A binder for this site on a Bacteroides cupin has to satisfy two kinds of chemistry at once. The strands and loops of the site place leucine and isoleucine side chains among charged and polar ones. Covering the hydrocarbon is generally favorable, but any polar group buried along with it needs a partner to replace the water it loses.

The target sequence is: MTQKVEFFKELIYNDQHVAVKVMMETQCSKEIRILFKEGQSMREHQTDFPITVQILKGSIEFGVGAAKHLLNEGDMIALDPKTPHDLLALTQSIVRLSLSKEDSVGRVLKVIE

The starting binder, an antibody Fv, is: VH: QVQLVQSGAEVKKPGASVKVSCKASGYIDDKGFYHWVRQAPGQGLEWIGKIFAGWDLTHFNQKFEDRATLTVDRSTSTVYMELSSLRSEDTAVYYCAKGKRSSFLYWGQGTTVTVSS VL: DIQMTQSPSSLSASVGDRVTITCRTSGNDDSSLAWYQQKPGKAPKLLIYNNDKLQDAVPSRFSGSGSGTDYTLTISSLQPEDFATYYCQHSNYTTRTFGGGTKVEIK

Numbering is sequential along each chain and follows no antibody scheme. All structures are computed, and each effect described rests on a model's assessment of the predicted interface, not on a measurement. Every variant is made from the best design so far, the incumbent, and compared with it.

We begin with VH D29F in CDR-H1, where Asp29 has no consistent contact with the target. The predicted verdict is essentially unchanged binding, so the starting design remains the incumbent. Phe29 finds no partner either, although nearby VH Phe33 trades contact with target Glu38 for Thr91. Position 29 probably lies too far from the target for its chemistry to matter much.

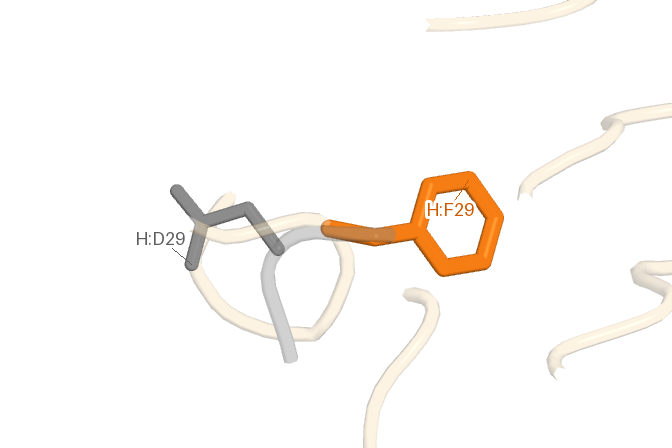
VH D29F, with no target residue near enough to draw; close-ups show the old side chain in gray, the new one in orange and target residues in blue. These views use one predicted model apiece and draw its polar contacts as dashes; only those that persist from model to model count as bonds in the text.

VH W55S/H59A changes two residues of CDR-H2. Trp55 hydrogen-bonds to target Glu61 and lies against Lys68, His69 and Leu70, while His59 grazes target Thr91. Once the pair is introduced, the predicted interaction weakens greatly. The model cannot place this binder with confidence, so there are no new contacts to read. Losing the broad indole ring is a plausible cause, but this variant cannot separate the two mutations.

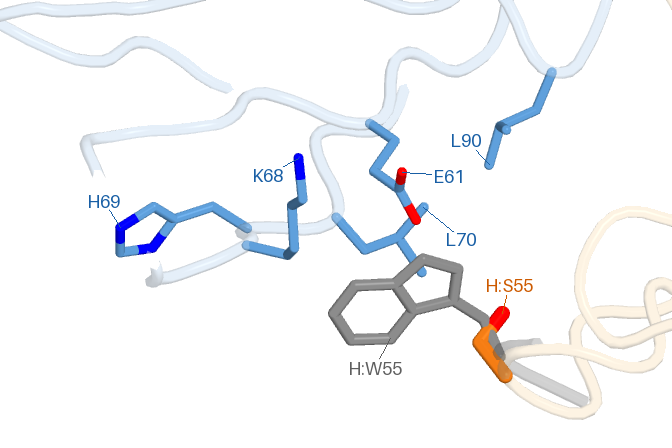
VH W55S, overlaid on the earlier design's pose, with target Glu61, Lys68, His69, Leu70 and Leu90.

Next comes VH F52P/VL T94N. Phe52 in CDR-H2 rests on target Leu90, and Thr94 in CDR-L3 just reaches target Thr91. For the binder carrying both, the modelled association is strongly disfavored relative to the incumbent, and no reliable binding geometry emerges. Proline removes an aromatic surface and restricts the backbone, while asparagine alters a different loop, so either could be responsible.

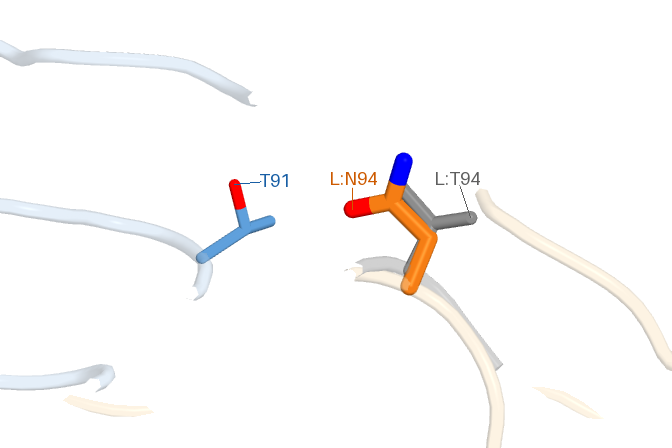
The VL T94N mutation of the double variant, beside target Thr91.

VL T94N is then made alone, changing only the residue at the edge of target Thr91. The computed verdict is about the same binding, and the mutation is not kept. Asn94 brushes target Gly58 and Thr91, and VH Phe33 adds contact with Thr91. Since asparagine is tolerated, the previous loss probably comes from VH F52P, though an effect of the combination cannot be excluded.

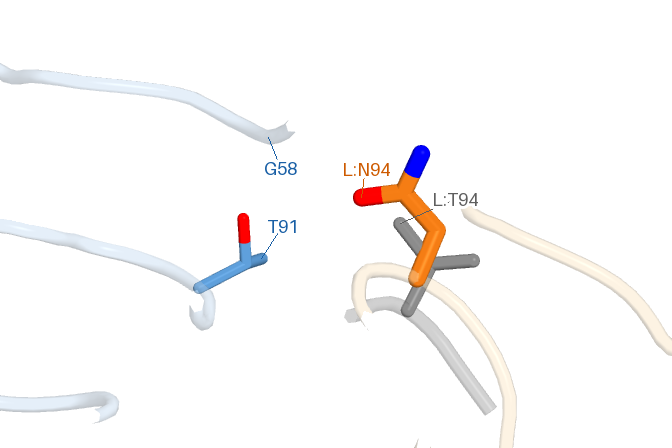
VL T94N with target Gly58 and Thr91.

In VL N50D/Y93T, both original residues make hydrogen bonds. Asn50 in CDR-L2 bonds to target Lys37, and Tyr93 in CDR-L3 bonds to target Tyr13 while covering Lys57, Gln92 and Ile94. With these mutations in place, the predicted interaction weakens sharply, and the binder's position becomes uncertain. Threonine keeps a hydroxyl but lacks the reach and flat face of tyrosine. That may explain the loss, although N50D could contribute too.

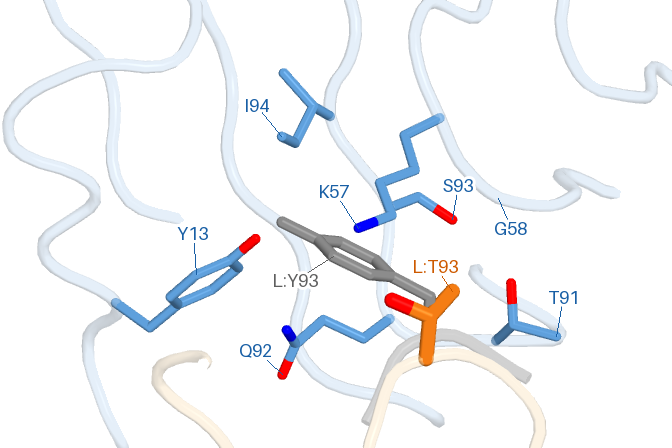
VL Y93T among target residues including Tyr13, Lys57, Gln92 and Ile94.

VH W55F replaces only the tryptophan that bonds to target Glu61 and spans Lys68 to Leu70. Association is predicted to be far less favorable than for the incumbent, with no dependable model of the complex. Phenylalanine is aromatic, but it is smaller and has no ring NH to offer a carboxylate. This position appears to need the indole's size, its hydrogen bond, or both.

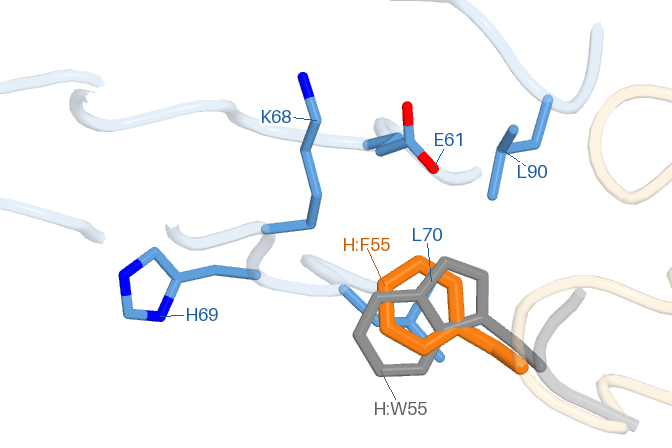
VH W55F with target Glu61, Lys68, His69, Leu70 and Leu90.

VH L57N alters a CDR-H2 leucine that only skims target Ser59, Leu70, Asn72 and Leu90. The verdict is much reduced predicted binding, and the model settles on no clear arrangement. Asparagine is close to leucine in size, so the likely difficulty is a polar amide beside two target leucines. Even a residue with light contacts can be hard to replace.

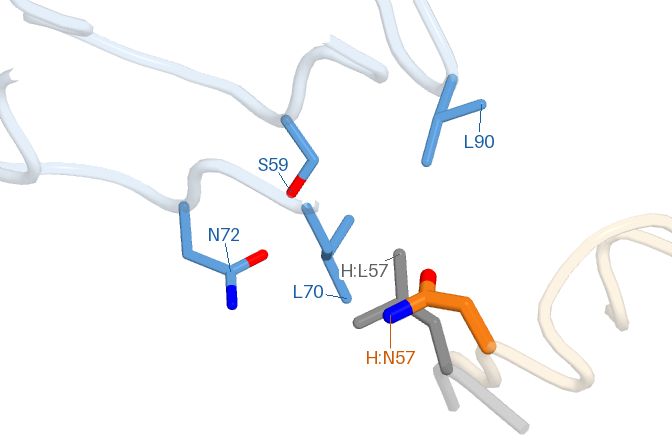
VH L57N with target Ser59, Leu70, Asn72 and Leu90.

VL T94V returns to the threonine bordering target Thr91 and swaps its hydroxyl for a methyl group. Once valine is introduced, the computed interaction weakens greatly, leaving no trustworthy pose. The slight original contact does not explain so large an effect. Since threonine and asparagine both serve here, the position may need a polar group, perhaps for solvation or loop shape.

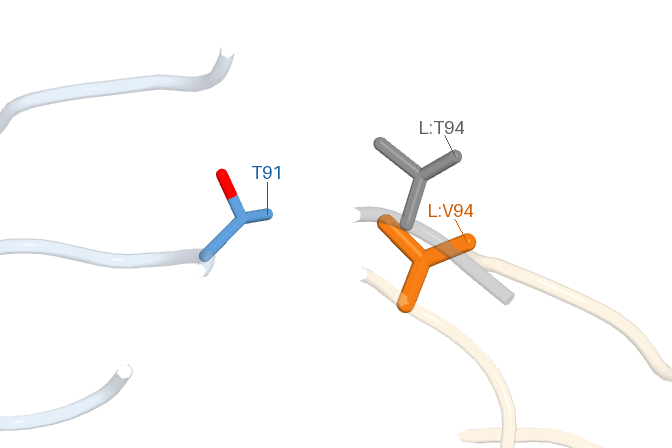
VL T94V beside target Thr91.

VH F33W enlarges a CDR-H1 ring that sits against target Glu38 and Leu90. For this binder, predicted association is favored over the starting design, and the variant becomes the incumbent. Trp33 still presses against Leu90 and also hydrogen-bonds to its backbone. The gain plausibly arises because the indole both covers a nonpolar side chain and supplies a donor that phenylalanine lacks.

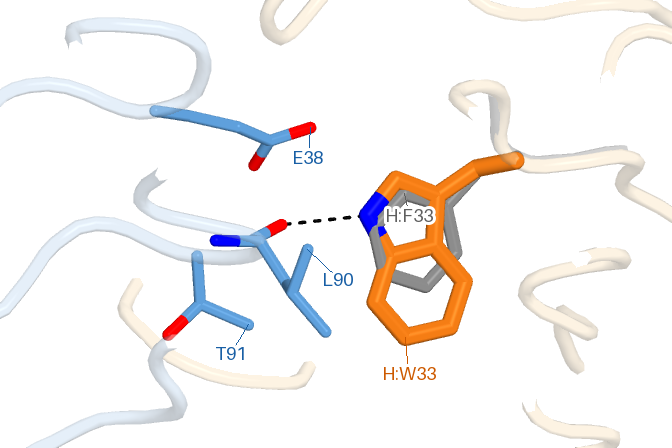
VH F33W with target Glu38, Leu90 and Thr91.

On that background, VH S102K lengthens a CDR-H3 residue in marginal contact with target Glu38. The modelled verdict is reduced binding. Lys102 lies against Glu38 without forming a salt bridge and hydrogen-bonds to target Gln92. Meanwhile, VH Arg101 loses its bond to the Glu38 backbone and its contact with target Gly39. Accommodating the long side chain may disturb the loop at a cost that the new contacts do not repay.

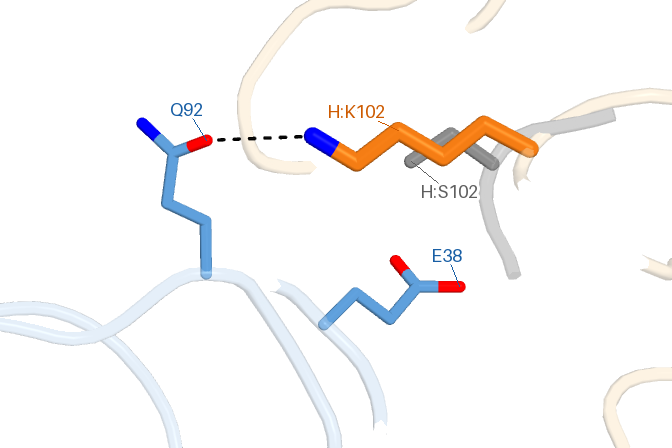
VH S102K with target Glu38 and Gln92.

VL S31N changes a CDR-L1 serine at the fringe of target Gln92. After the substitution, the predicted interaction persists almost unaltered, and the incumbent stays. Asn31 makes the same glancing contact, which suggests that either small polar residue will do.

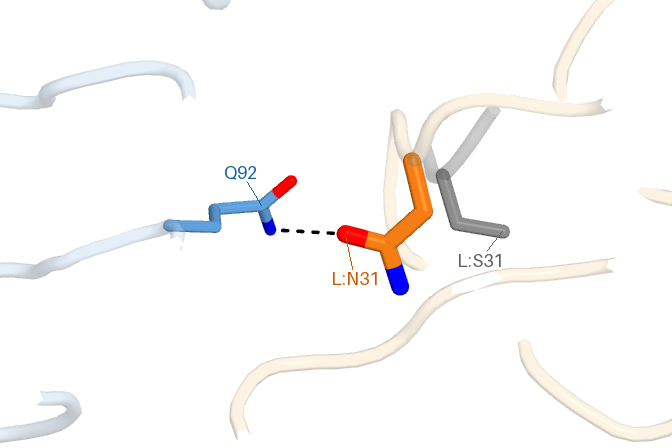
VL S31N beside target Gln92.

VH W33R/R101P replaces two residues that bond to the target backbone: Trp33 at Leu90, and Arg101 at Glu38, next to its contact with Gly39. The computed association is heavily disfavored relative to the incumbent. Arg33 forms a salt bridge with target Glu38 and bonds to the Ala89 backbone, while Pro101 rests on Glu38. VH Lys50 also gains a salt bridge to Glu38, and VH Leu57 gains packing against Leu90. These additions apparently cannot offset the lost indole, a proline in CDR-H3, or both.

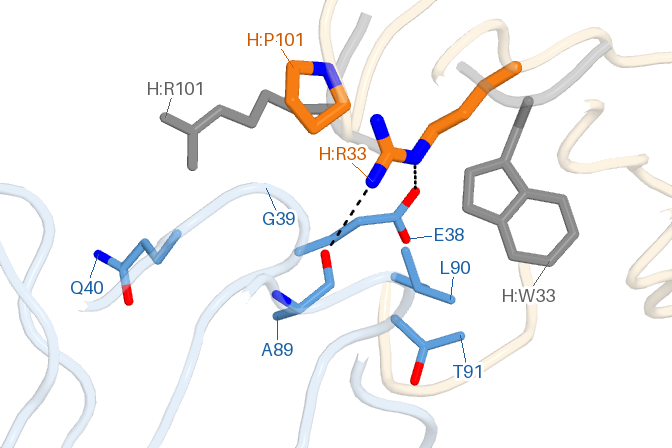
VH W33R/R101P with target residues including Glu38, Gly39, Ala89 and Leu90.

VL S31D puts a negative charge in place of the serine that brushes target Gln92. The verdict is again a prediction of little change in binding, and serine is retained. Asp31 has no persistent target contact. With serine, asparagine and aspartate faring alike, this position seems to contribute little.

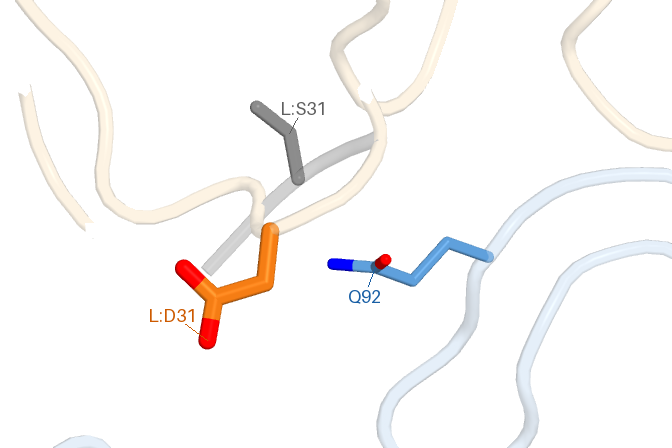
VL S31D near target Gln92.

VH R101A trims away the side chain of the arginine that bonds to the target Glu38 backbone and leans on Gly39. Once it is introduced, the modelled interaction stays about as strong, and the incumbent is unchanged. Ala101 scarcely reaches Glu38, so the arginine's contacts appear dispensable. Their loss alone is therefore unlikely to explain S102K or W33R/R101P, and any harm from that proline more probably involves the backbone.

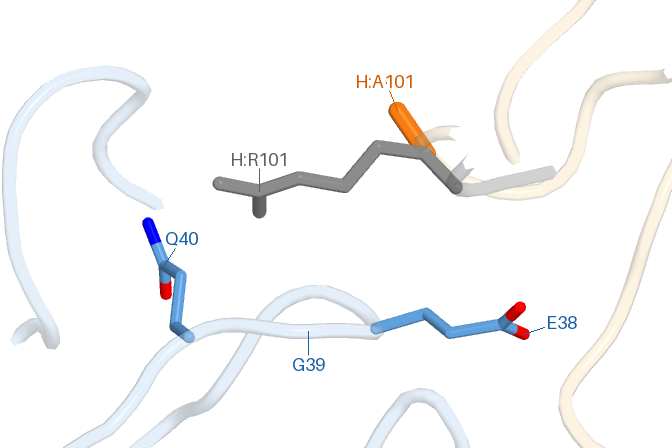
VH R101A with target Glu38, Gly39 and Gln40.

VH W33R/H59N exchanges the tryptophan on target Leu90 together with the histidine that grazes target Thr91. For this variant, predicted association is disfavored relative to the incumbent. Arg33 pairs with target Glu38 and bonds to the backbones of Ala89 and Leu90, while Asn59 keeps a light touch on Thr91. Again VH Lys50 gains its salt bridge to Glu38 and VH Leu57 its packing on Leu90. Both Arg33 variants lose ground, suggesting that extra polar contacts cannot replace a ring on Leu90, although W33R is never tested alone.

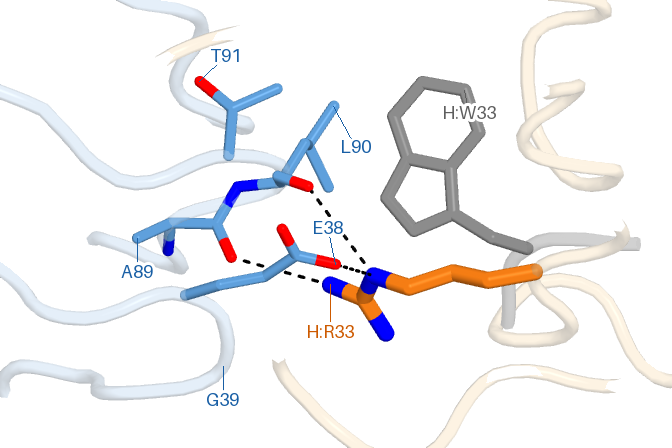
VH W33R with target Glu38, Gly39, Ala89, Leu90 and Thr91.

VL D30Y changes a CDR-L1 aspartate that lies against target Tyr13. The predicted verdict is improved binding, and the mutation joins VH F33W in the incumbent. Tyr30 contacts both Leu11 and Tyr13 of the target and makes a backbone hydrogen bond to Gln92. An aromatic ring probably suits this largely nonpolar patch better than a carboxylate, which is costly to strip of water.

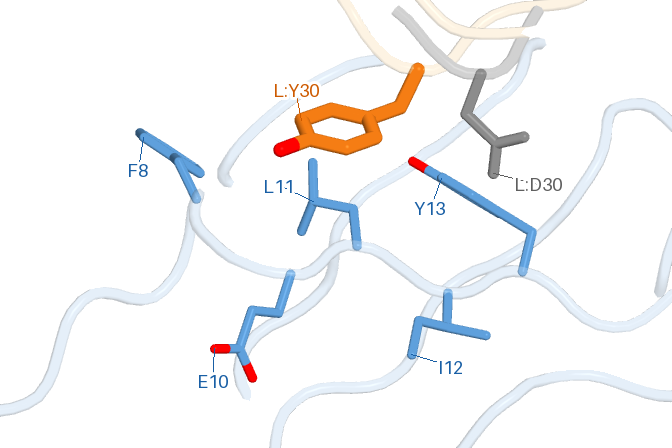
VL D30Y with target Phe8, Glu10, Leu11, Ile12 and Tyr13.

VH F52Y/VL N92L adds a hydroxyl to the ring resting on target Leu90 and replaces a CDR-L3 asparagine that has no regular target contact. Once both are introduced, the predicted interaction strengthens, and both are carried forward. Tyr52 stays on Leu90, Leu92 lightly meets target Gln92, and VL Tyr93 gains a backbone hydrogen bond to Gln92. In exchange, VL Tyr30 leaves target Leu11, and VL Asn50 loses hydrogen bonds to target Asp15 and Lys37. A small resettling of VL around Gln92 may underlie the gain, but neither mutation can be credited alone.

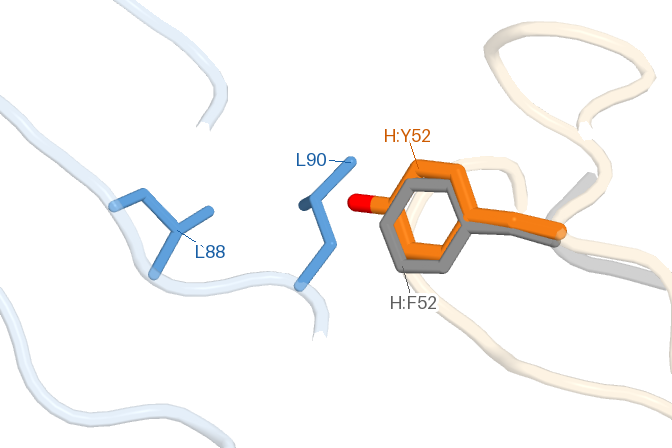
VH F52Y with target Leu88 and Leu90.

The best design overall carries VH F33W/F52Y and VL D30Y/N92L. It is predicted to bind far better than the starting design, and its interface is modelled with confidence.

Its sequence is: VH: QVQLVQSGAEVKKPGASVKVSCKASGYIDDKGWYHWVRQAPGQGLEWIGKIYAGWDLTHFNQKFEDRATLTVDRSTSTVYMELSSLRSEDTAVYYCAKGKRSSFLYWGQGTTVTVSS VL: DIQMTQSPSSLSASVGDRVTITCRTSGNDYSSLAWYQQKPGKAPKLLIYNNDKLQDAVPSRFSGSGSGTDYTLTISSLQPEDFATYYCQHSLYTTRTFGGGTKVEIK

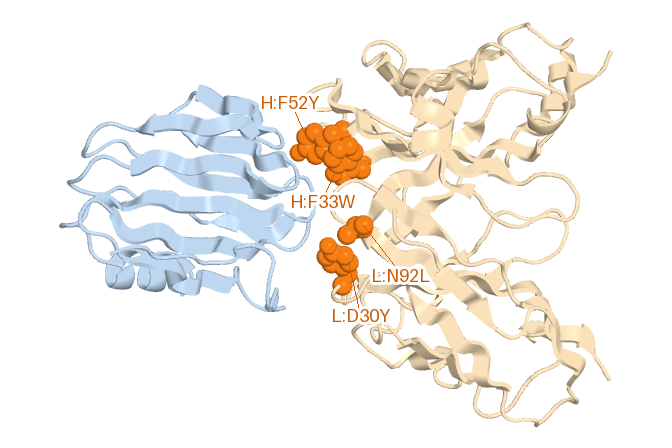
The whole final complex, with the target in pale blue, the binder in pale orange and side chains that differ from the start as orange spheres.

What the predictions favor against this target is aromatic side chains that combine broad packing with hydrogen bonding. In VH, Trp33 and Tyr52 cover target Leu90, with Trp33 also bonding to its backbone. Trp55 spans target Lys68 to Leu70 and bonds to Glu61, and Leu57 supplies a nonpolar neighbor for Leu70. In VL, Tyr30 and Tyr93 gather around target Gln92, with Tyr93 extending over Lys57 and Ile94. VL Arg96 forms a salt bridge with target Glu38 in both the starting and final designs, though its importance is untested.

The predictions argue against a smaller ring at VH 55, a polar amide at VH 57, lysine at VH 102 and valine in place of a small polar residue at VL 94. On the less direct evidence of paired mutations, they also discourage proline at VH 52 or 101, arginine at VH 33, and VL N50D/Y93T. VH 29 and VL 31 tolerate the changes tried, as VH 101 tolerates alanine. The favored approach is to keep the target's nonpolar patches covered and to add hydrogen bonds where they preserve that packing.